# Minibinder design against an Aquimarina DUF4468 protein

The target was a DUF4468 domain-containing protein from Aquimarina.

Target sequence: MKKIMLVFVALIISCSSKPEKIPLNEISEDLKWAADETAKNIIEFCNNEKALDEFNLRSSTKSKLQKGAGKYLLTCILYSTEVTDIQLGNLYRVNKLKGNIKRFKYKLDIASVNYDIMELHLDLNSNKFIANYTIHGKQKDGKWVSVLDKLELEARKFMKNLN

Starting binder sequence: MDEDDEEYLAAIREQFDAFLDKYGSNLDPEKREFARKRLDKFVKTPIFRRNFRDFGPDDLELVFVAIIISVQ

In silico complex, binder last:
């Protein structure tokens, strides 16, 4: 029904109001350093044991890392299959999210068959621990997607259909 | 790489071969071989080798499925 779709679209727009932007010059040097180092480690941890150790230090607990195990496994599959020569680019935006979470957005320099542009979104809590991260990719048709969420969703759908 | 690791990696490769036989029947032999090479490269990464004993069955299945999807 068209009326139902209009209400649904209005609810989506209302729920997706823009997060507050924090000017880059207002980010403390200590917080920026933590974010930059964490972002570098996320890019490198699949193939660098020191980066993995540093990444684990930013994870709140081993149980929290285990709950996110699928995500970092999918990250490393992405780095070994769909992209090559991934490098961390510039921090270009910081948003303030609920719960004193700050979202740091980095450009990624990549070579990929499926994606023209990629970015890293890194969420740090007030103690500078990783609350979340994801990788966004611009597809050939110009649409942005969360690459890790798309891969996980496709894998879960595949697994659901095995039986 | 020590001998225990090689034995475990061999077991993971055998599990993937069985998984391919059950669920990868739509893949031609070249895609199956490509999938095996991707698994082999992935299981040799430091992140996998240091953490694989902490992975549950669902984690391995997710890896297997993601690799199969990537070669389709």
């Amino acid at each position: 029904m068209k009326k139902i779709m209009l209400v649904f679209v209005a609810l989506i727009i209302s729920c997706s109001s823009k997060p507050e932007k924090i000017p880059l010059n207002e980010i403390s040097e200590d917080l920026k350093w933590a974010a930059d180092e964490t972002a570098k480690n996320i890019i490198e941890f699949c193939n660098n044991e020191k980066a993995l150790d540093e990444f684990n230090l930013r994870s709140s607990t081993k149980s929290k890392l285990q709950k996110g195990a699928g995500k970092y496994l999918l990250t490393c599959i992405l780095y070994s299959t769909e992209v090559t020569d991934i490098q961390l680019g510039n921090l270009y935006r910081v948003n303030k999210l609920k719960g004193n979470i700050k979202r740091f957005k980095y450009k990624l320099d990549i070579a990929s068959v499926n994606y023209d542009i990629m970015e890293l979104h890194l969420d740090l809590n007030s103690n500078k621990f990783i609350a979340n991260y994801t990788i966004h990719g611009k597809q050939k048709d110009g649409k942005w997607v969360s690459v890790l969420d798309k891969l996980e969703l496709e894998a879960r759908k595949f697994m659901k259909n095995l039986n | 790489m020590d001998e225990d690791d090689e034995e475990y990696l061999a077991a993971i490769r055998e599990q993937f071969d069985a998984f391919l036989d059950k669920y990868g029947s739509n893949l031609d032999p070249e895609k199956r071989e490509f999938a095996r090479k991707r698994l082999d490269k992935f299981v040799k990464t430091p992140i996998f080798r240091r953490n694989f004993r902490d992975f549950g069955p669902d984690d391995l299945e997710l890896v297997f499925v993601a690799i199969i999807i990537s070669v389709q």

All structures and binding changes described here were predicted computationally, and none was measured in the lab.

## The binder's loop and fourth helix

The first step, Phe55Leu, left predicted binding about the same. Either side chain in this binder loop rested against target Leu73, suggesting that the contact did not need an aromatic ring. The starting design remained the parent sequence.

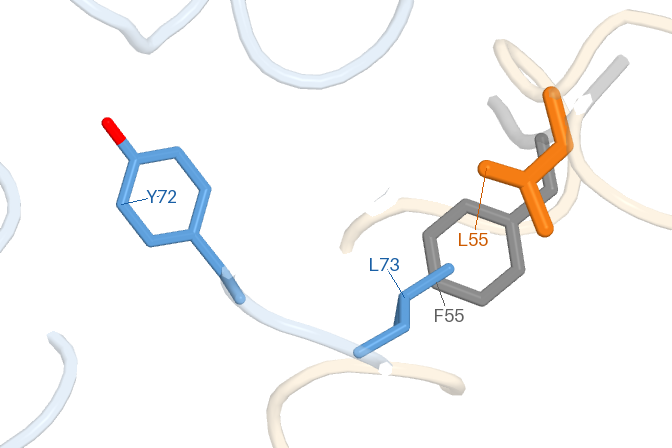
Phe55Leu beside target Tyr72 and Leu73, with the old side chain gray, the new one orange and target residues blue. Each close-up shows one of several predicted models, with close polar atoms joined by dashes; the text follows the consensus of the predictions, so the two can differ.

Leu62Tyr + Val65Ser, in the fourth helix, gave a better predicted binder and became the parent sequence. Binder Leu62 had touched only target Leu74, whereas the longer tyrosine also reached Ala69, Ala155, Arg156 and Met159. The serine kept valine's contact with target Phe158 but gave up Ala155 and Met159. The ring may have taken over surface that valine vacated, though neither swap was tested alone.

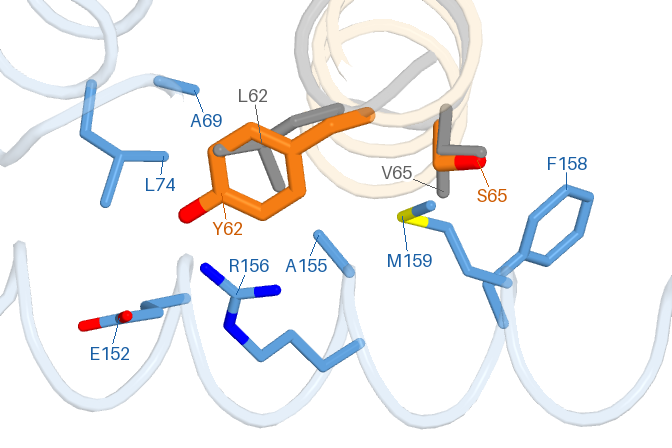
Leu62Tyr + Val65Ser among target Leu74, Ala155, Arg156, Phe158 and Met159.

Ser65His + Ile69Leu ranked far worse and was dropped. Both original residues had met target Phe158, with binder Ile69 also against target Leu151 and Glu154. The variant could not be placed reliably on the target, so crowding by histidine or a misfit of the differently branched leucine remained conjecture.

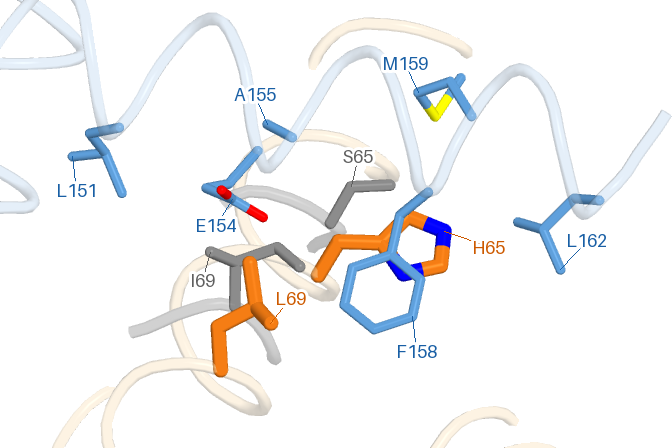
Ser65His + Ile69Leu near target Leu151, Glu154 and Phe158.

Phe55Met + Asp59Arg was predicted to weaken binding and was not kept. Methionine preserved the contact with target Leu73, and binder residue 59 only grazed the surface near target Ala69 with either charge. Binder Tyr62 lost target Arg156, but these small differences did not clearly explain the result.

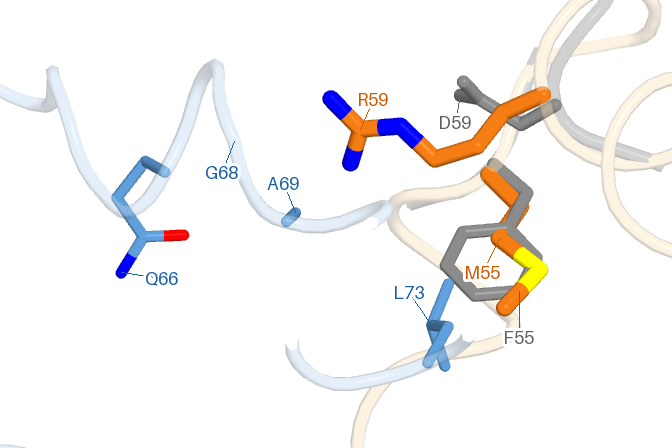
Phe55Met + Asp59Arg with target Gln66, Gly68, Ala69 and Leu73.

## The patches around target Thr81 and Phe158

Arg38Phe + Pro46Val made a poorer predicted binder, so the parent sequence stood. Binder Arg38 had hydrogen-bonded to the backbone of target Thr81, which the phenylalanine side chain could not do; its ring lay on target Cys76, Ile77 and Ser80 instead. Binder residue 46 moved from target Cys46, Asn47 and Glu49 to Tyr72. The binder shifted as a whole, and its Phe42 lost target Cys76 and Ile77, so the new packing seemingly displaced useful old packing.

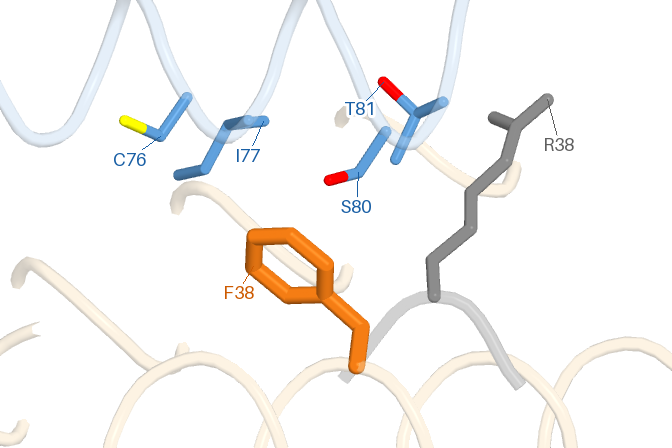
Arg38Phe with target Cys76, Ile77, Ser80 and Thr81.

The single swap Phe19Leu, in the first helix, ranked worse and was discarded. Phenylalanine had spanned target Phe158 and Leu162, while leucine reached only Leu162. The lost contact between two aromatic rings was the likely cost.

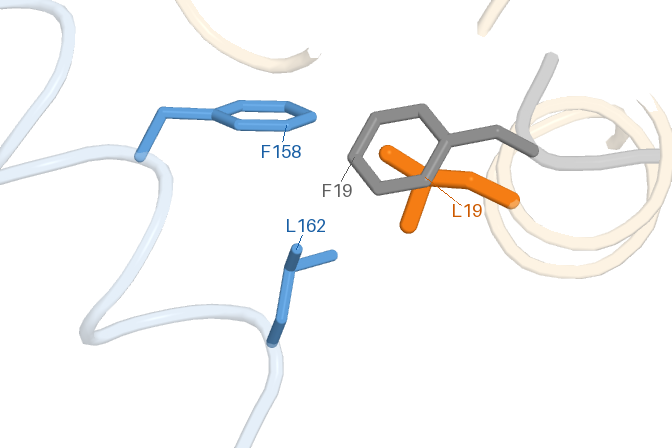
Phe19Leu beside target Phe158 and Leu162.

With Phe42His + Tyr62Phe, predicted binding was essentially unchanged, and the parent sequence was retained. Histidine covered the same target Leu73, Cys76 and Ile77 as binder Phe42. Binder Phe62 kept all of tyrosine's partners and added target Glu152. A flat ring appeared sufficient at both sites, although opposing effects could have cancelled.

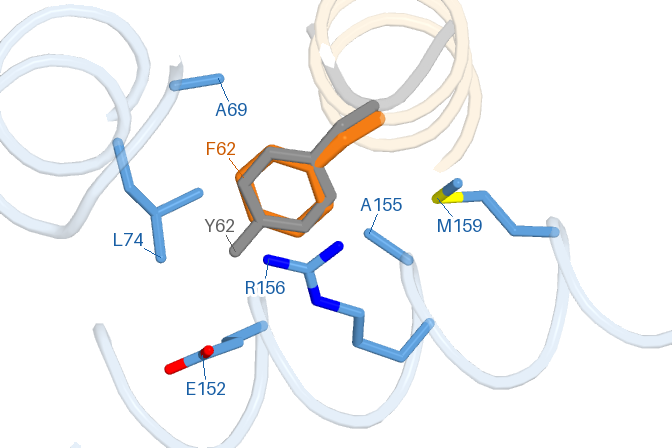
Tyr62Phe among target Leu74, Glu152, Arg156 and Met159.

The Lys41His + Ile69Tyr variant was expected to be a weaker binder and was set aside. Histidine maintained lysine's contact with target Ser80. Tyrosine, however, retained only target Glu154 and lost Leu151 and Phe158, perhaps because its ring was too large to sit where isoleucine had.

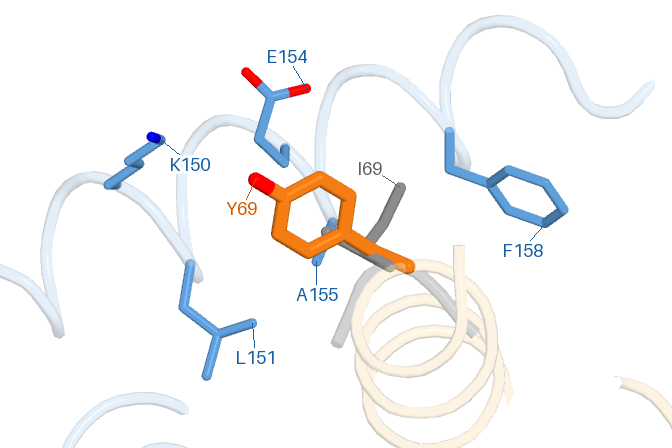
Ile69Tyr near target Leu151, Glu154 and Phe158.

Arg38Tyr + Val63Phe was predicted to strengthen binding, and both swaps entered the parent sequence. Binder Tyr38 stayed against target Thr81 without arginine's backbone hydrogen bond, so that bond was evidently dispensable. Binder Val63 had scarcely reached target Leu73 and Ile77, whereas phenylalanine settled onto both. Fuller coverage of this hydrophobic patch was a plausible reason, but the two swaps were not separated.

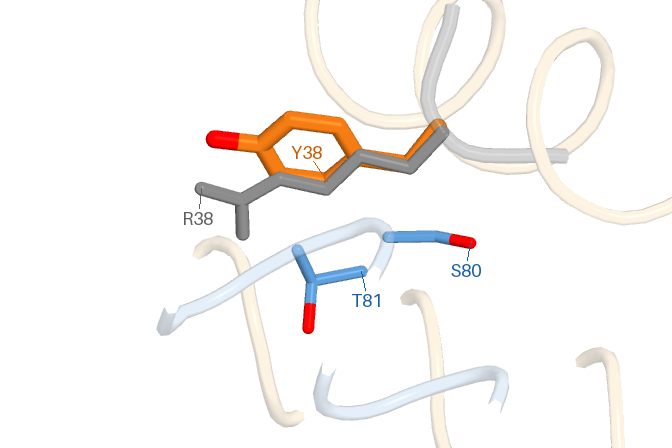
Arg38Tyr beside target Ser80 and Thr81.

## The binder's third and fourth helices

Thr45Trp + Ile47Tyr ranked worse and was not adopted. Tryptophan turned a glancing loop contact into packing against target Cys46 and Cys76. Tyrosine kept target Tyr72 and Leu73 but exchanged Leu52 and Cys76 for Ala69. Binder Lys41 also lost target Ser80, and binder Ala66 lost target Ile77, as though the added bulk had disturbed the fit farther away.

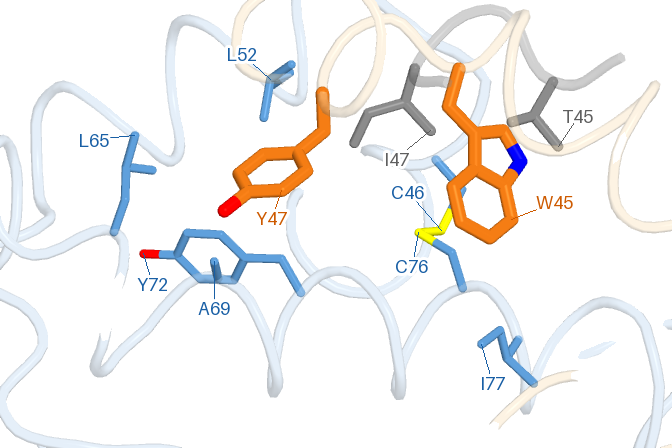
Thr45Trp + Ile47Tyr with target Cys46, Leu52, Tyr72 and Cys76.

Arg50Val + Ser65Asp + Ala66Leu produced a far poorer predicted binder and was rejected. No dependable bound arrangement emerged. In the parent sequence, Arg50 had formed a salt bridge with target Asp53, Ser65 had faced target Ala155 and Phe158, and Ala66 had fitted against target Ile77 and Leu151. Losing the ion pair, putting charge on a nonpolar surface or overfilling alanine's space could each have contributed.

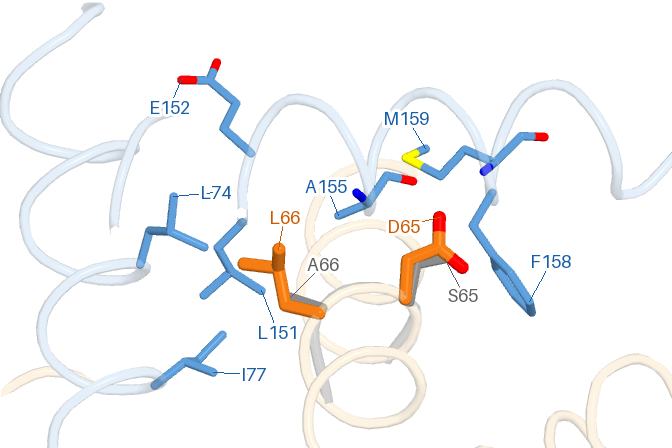
Ser65Asp + Ala66Leu overlaid on the earlier design's pose, near target Ile77, Leu151, Ala155 and Phe158.

Phe19His + Ala66His + Ile68Gln was predicted to weaken binding greatly and went no further. Binder Phe19 and Ile68 had both touched target Phe158, so the swaps made that ring's partners more polar while also enlarging binder Ala66. Either change might have been harmful, but the variant's placement was too uncertain to tell.

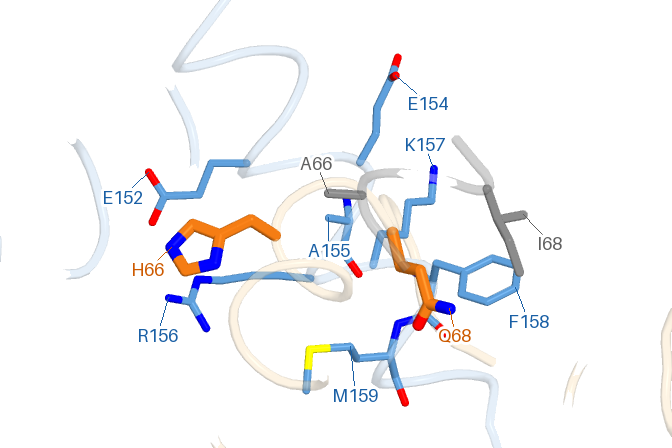
Ala66His + Ile68Gln superimposed on the earlier design's pose, near target Glu154, Ala155 and Phe158.

Tyr62Leu + Ile69Val ranked about level with the parent sequence and did not replace it. Leucine held target Arg156 and Met159 but lost Leu74, Glu152 and Ala155, while valine traded target Leu151 for Ala155. The thinner packing carried no clear penalty, which cautioned against crediting binder Tyr62 alone for the earlier gain.

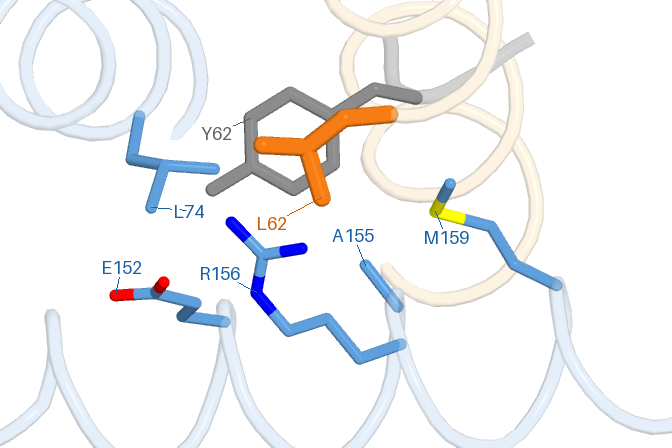
Tyr62Leu among target Leu74, Glu152, Ala155, Arg156 and Met159.

Pro46Lys + Tyr62Leu + Ile69Val was expected to give a weaker binder and was dropped. Only Pro46Lys distinguished it from the preceding step, which pointed to that swap. Proline had rested on target Asn47, whereas lysine lay against target Glu49 without forming a salt bridge, and binder Phe42 lost target Leu73. Proline's rigidity may have helped position the start of the third helix.

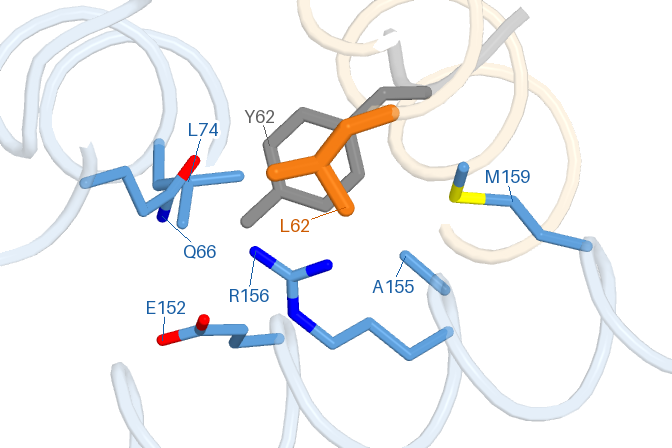
Tyr62Leu with target Gln66, Leu74, Ala155, Arg156 and Met159.

Ser70Thr yielded a better predicted binder and was carried forward. Threonine kept serine's contact with target Thr81 and also reached target Leu151. Its extra methyl group probably added hydrophobic packing without sacrificing the hydroxyl.

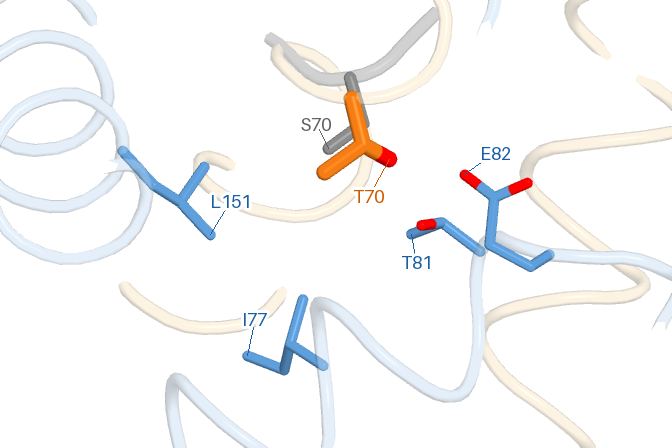
Ser70Thr with target Ile77, Thr81, Glu82 and Leu151.

## The surfaces around target Leu52 and Leu162

Pro46Lys + Ile47Leu + Asn51Leu ranked far worse, leaving the parent sequence unchanged. Binder Pro46 had met target Asn47 and Glu49, and binder Ile47 had nestled among target Leu52, Tyr72, Leu73 and Cys76; binder Asn51 had no consistent partner. The proline swap was already suspect, but without a trustworthy model of the complex the loss could not be apportioned.

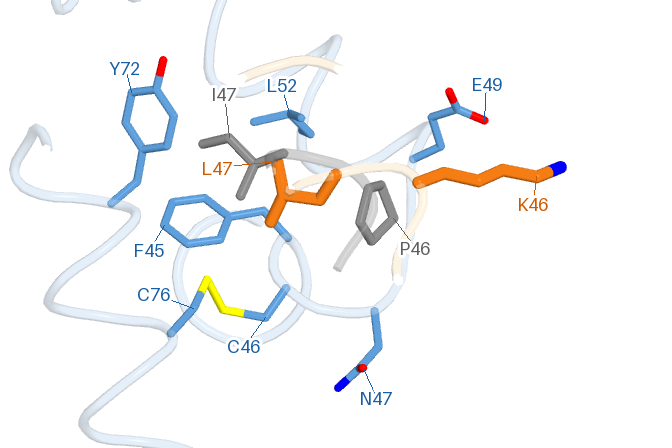
Pro46Lys + Ile47Leu near target Asn47, Glu49, Leu52, Tyr72 and Cys76.

Ile47Leu + Ile68Met + Ile69Thr was predicted to strengthen binding and became the parent sequence. Binder Leu47 kept isoleucine's partners and added target Leu65, which binder Asn51 now touched too. Methionine stayed on target Phe158, and threonine held target Glu154 and Phe158 while releasing Leu151. Leucine's shape may have suited its pocket, though no swap was isolated; at least it seemed unlikely to have caused the preceding loss alone.

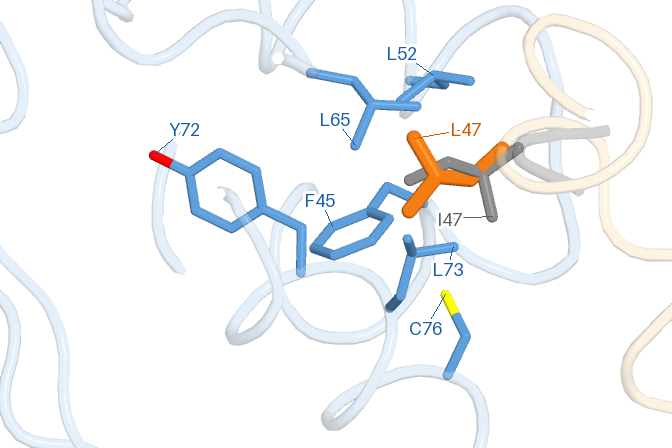
Ile47Leu among target Leu52, Leu65, Tyr72, Leu73 and Cys76.

The Tyr23Asp + Asn51Leu variant was expected to be a much weaker binder and was discarded. It had no well-defined position on the target. Binder Tyr23 had covered target Leu162, an unfavorable neighbor for charged aspartate, and binder Asn51 had touched target Leu65. Asn51Leu had now featured in two large losses, but never by itself.

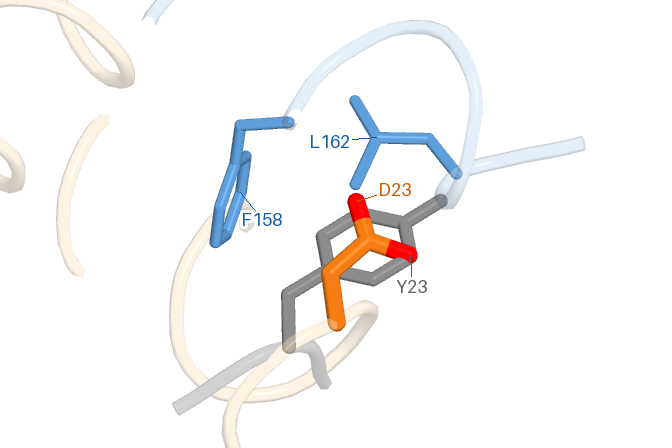
Tyr23Asp overlaid on the earlier design's pose, beside target Phe158 and Leu162.

## The whole interface

The best design carried Arg38Tyr + Ile47Leu + Leu62Tyr + Val63Phe + Val65Ser + Ile68Met + Ile69Thr + Ser70Thr. It ranked far better than the start, and its interface was predicted with confidence.

Final binder sequence: MDEDDEEYLAAIREQFDAFLDKYGSNLDPEKREFARKYLDKFVKTPLFRRNFRDFGPDDLEYFFSAIMTTVQ

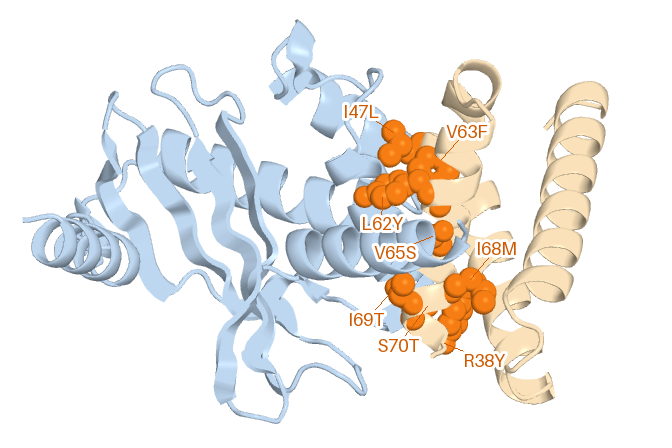
The final complex, with the target pale blue, the binder pale orange and side chains that differ from the start as orange spheres.

The predictions favored covering two largely hydrophobic target surfaces. Around target Leu73, Cys76 and Ile77, the best design used rings at binder positions 42 and 63, plus a leucine at 47 that extended to target Leu52 and Leu65. Around target Phe158, Met159 and Leu162, it used aromatics at binder positions 19, 23 and 62 and a nonpolar chain at 68. Support for a ring was clearest at 19, whereas leucine was tolerated at 55 and, alongside Ile69Val, at 62.

Along the binder's fourth helix, the predictions favored compact residues: Ser65, Ala66, Thr69 and Thr70, with Ser70Thr the only gain traced to a single swap. At the edges, they favored binder Tyr38 against target Thr81 and retention of binder Pro46, Asn51 and Arg50, the last pairing with target Glu49 and Asp53.

The clearest swaps to avoid were Phe19Leu and Pro46Lys. On the less certain evidence of combined swaps, the predictions also disfavored bulk or charge at binder positions 65 and 66, tyrosine at 47 or 69, and more polar replacements at 19, 23 and 68.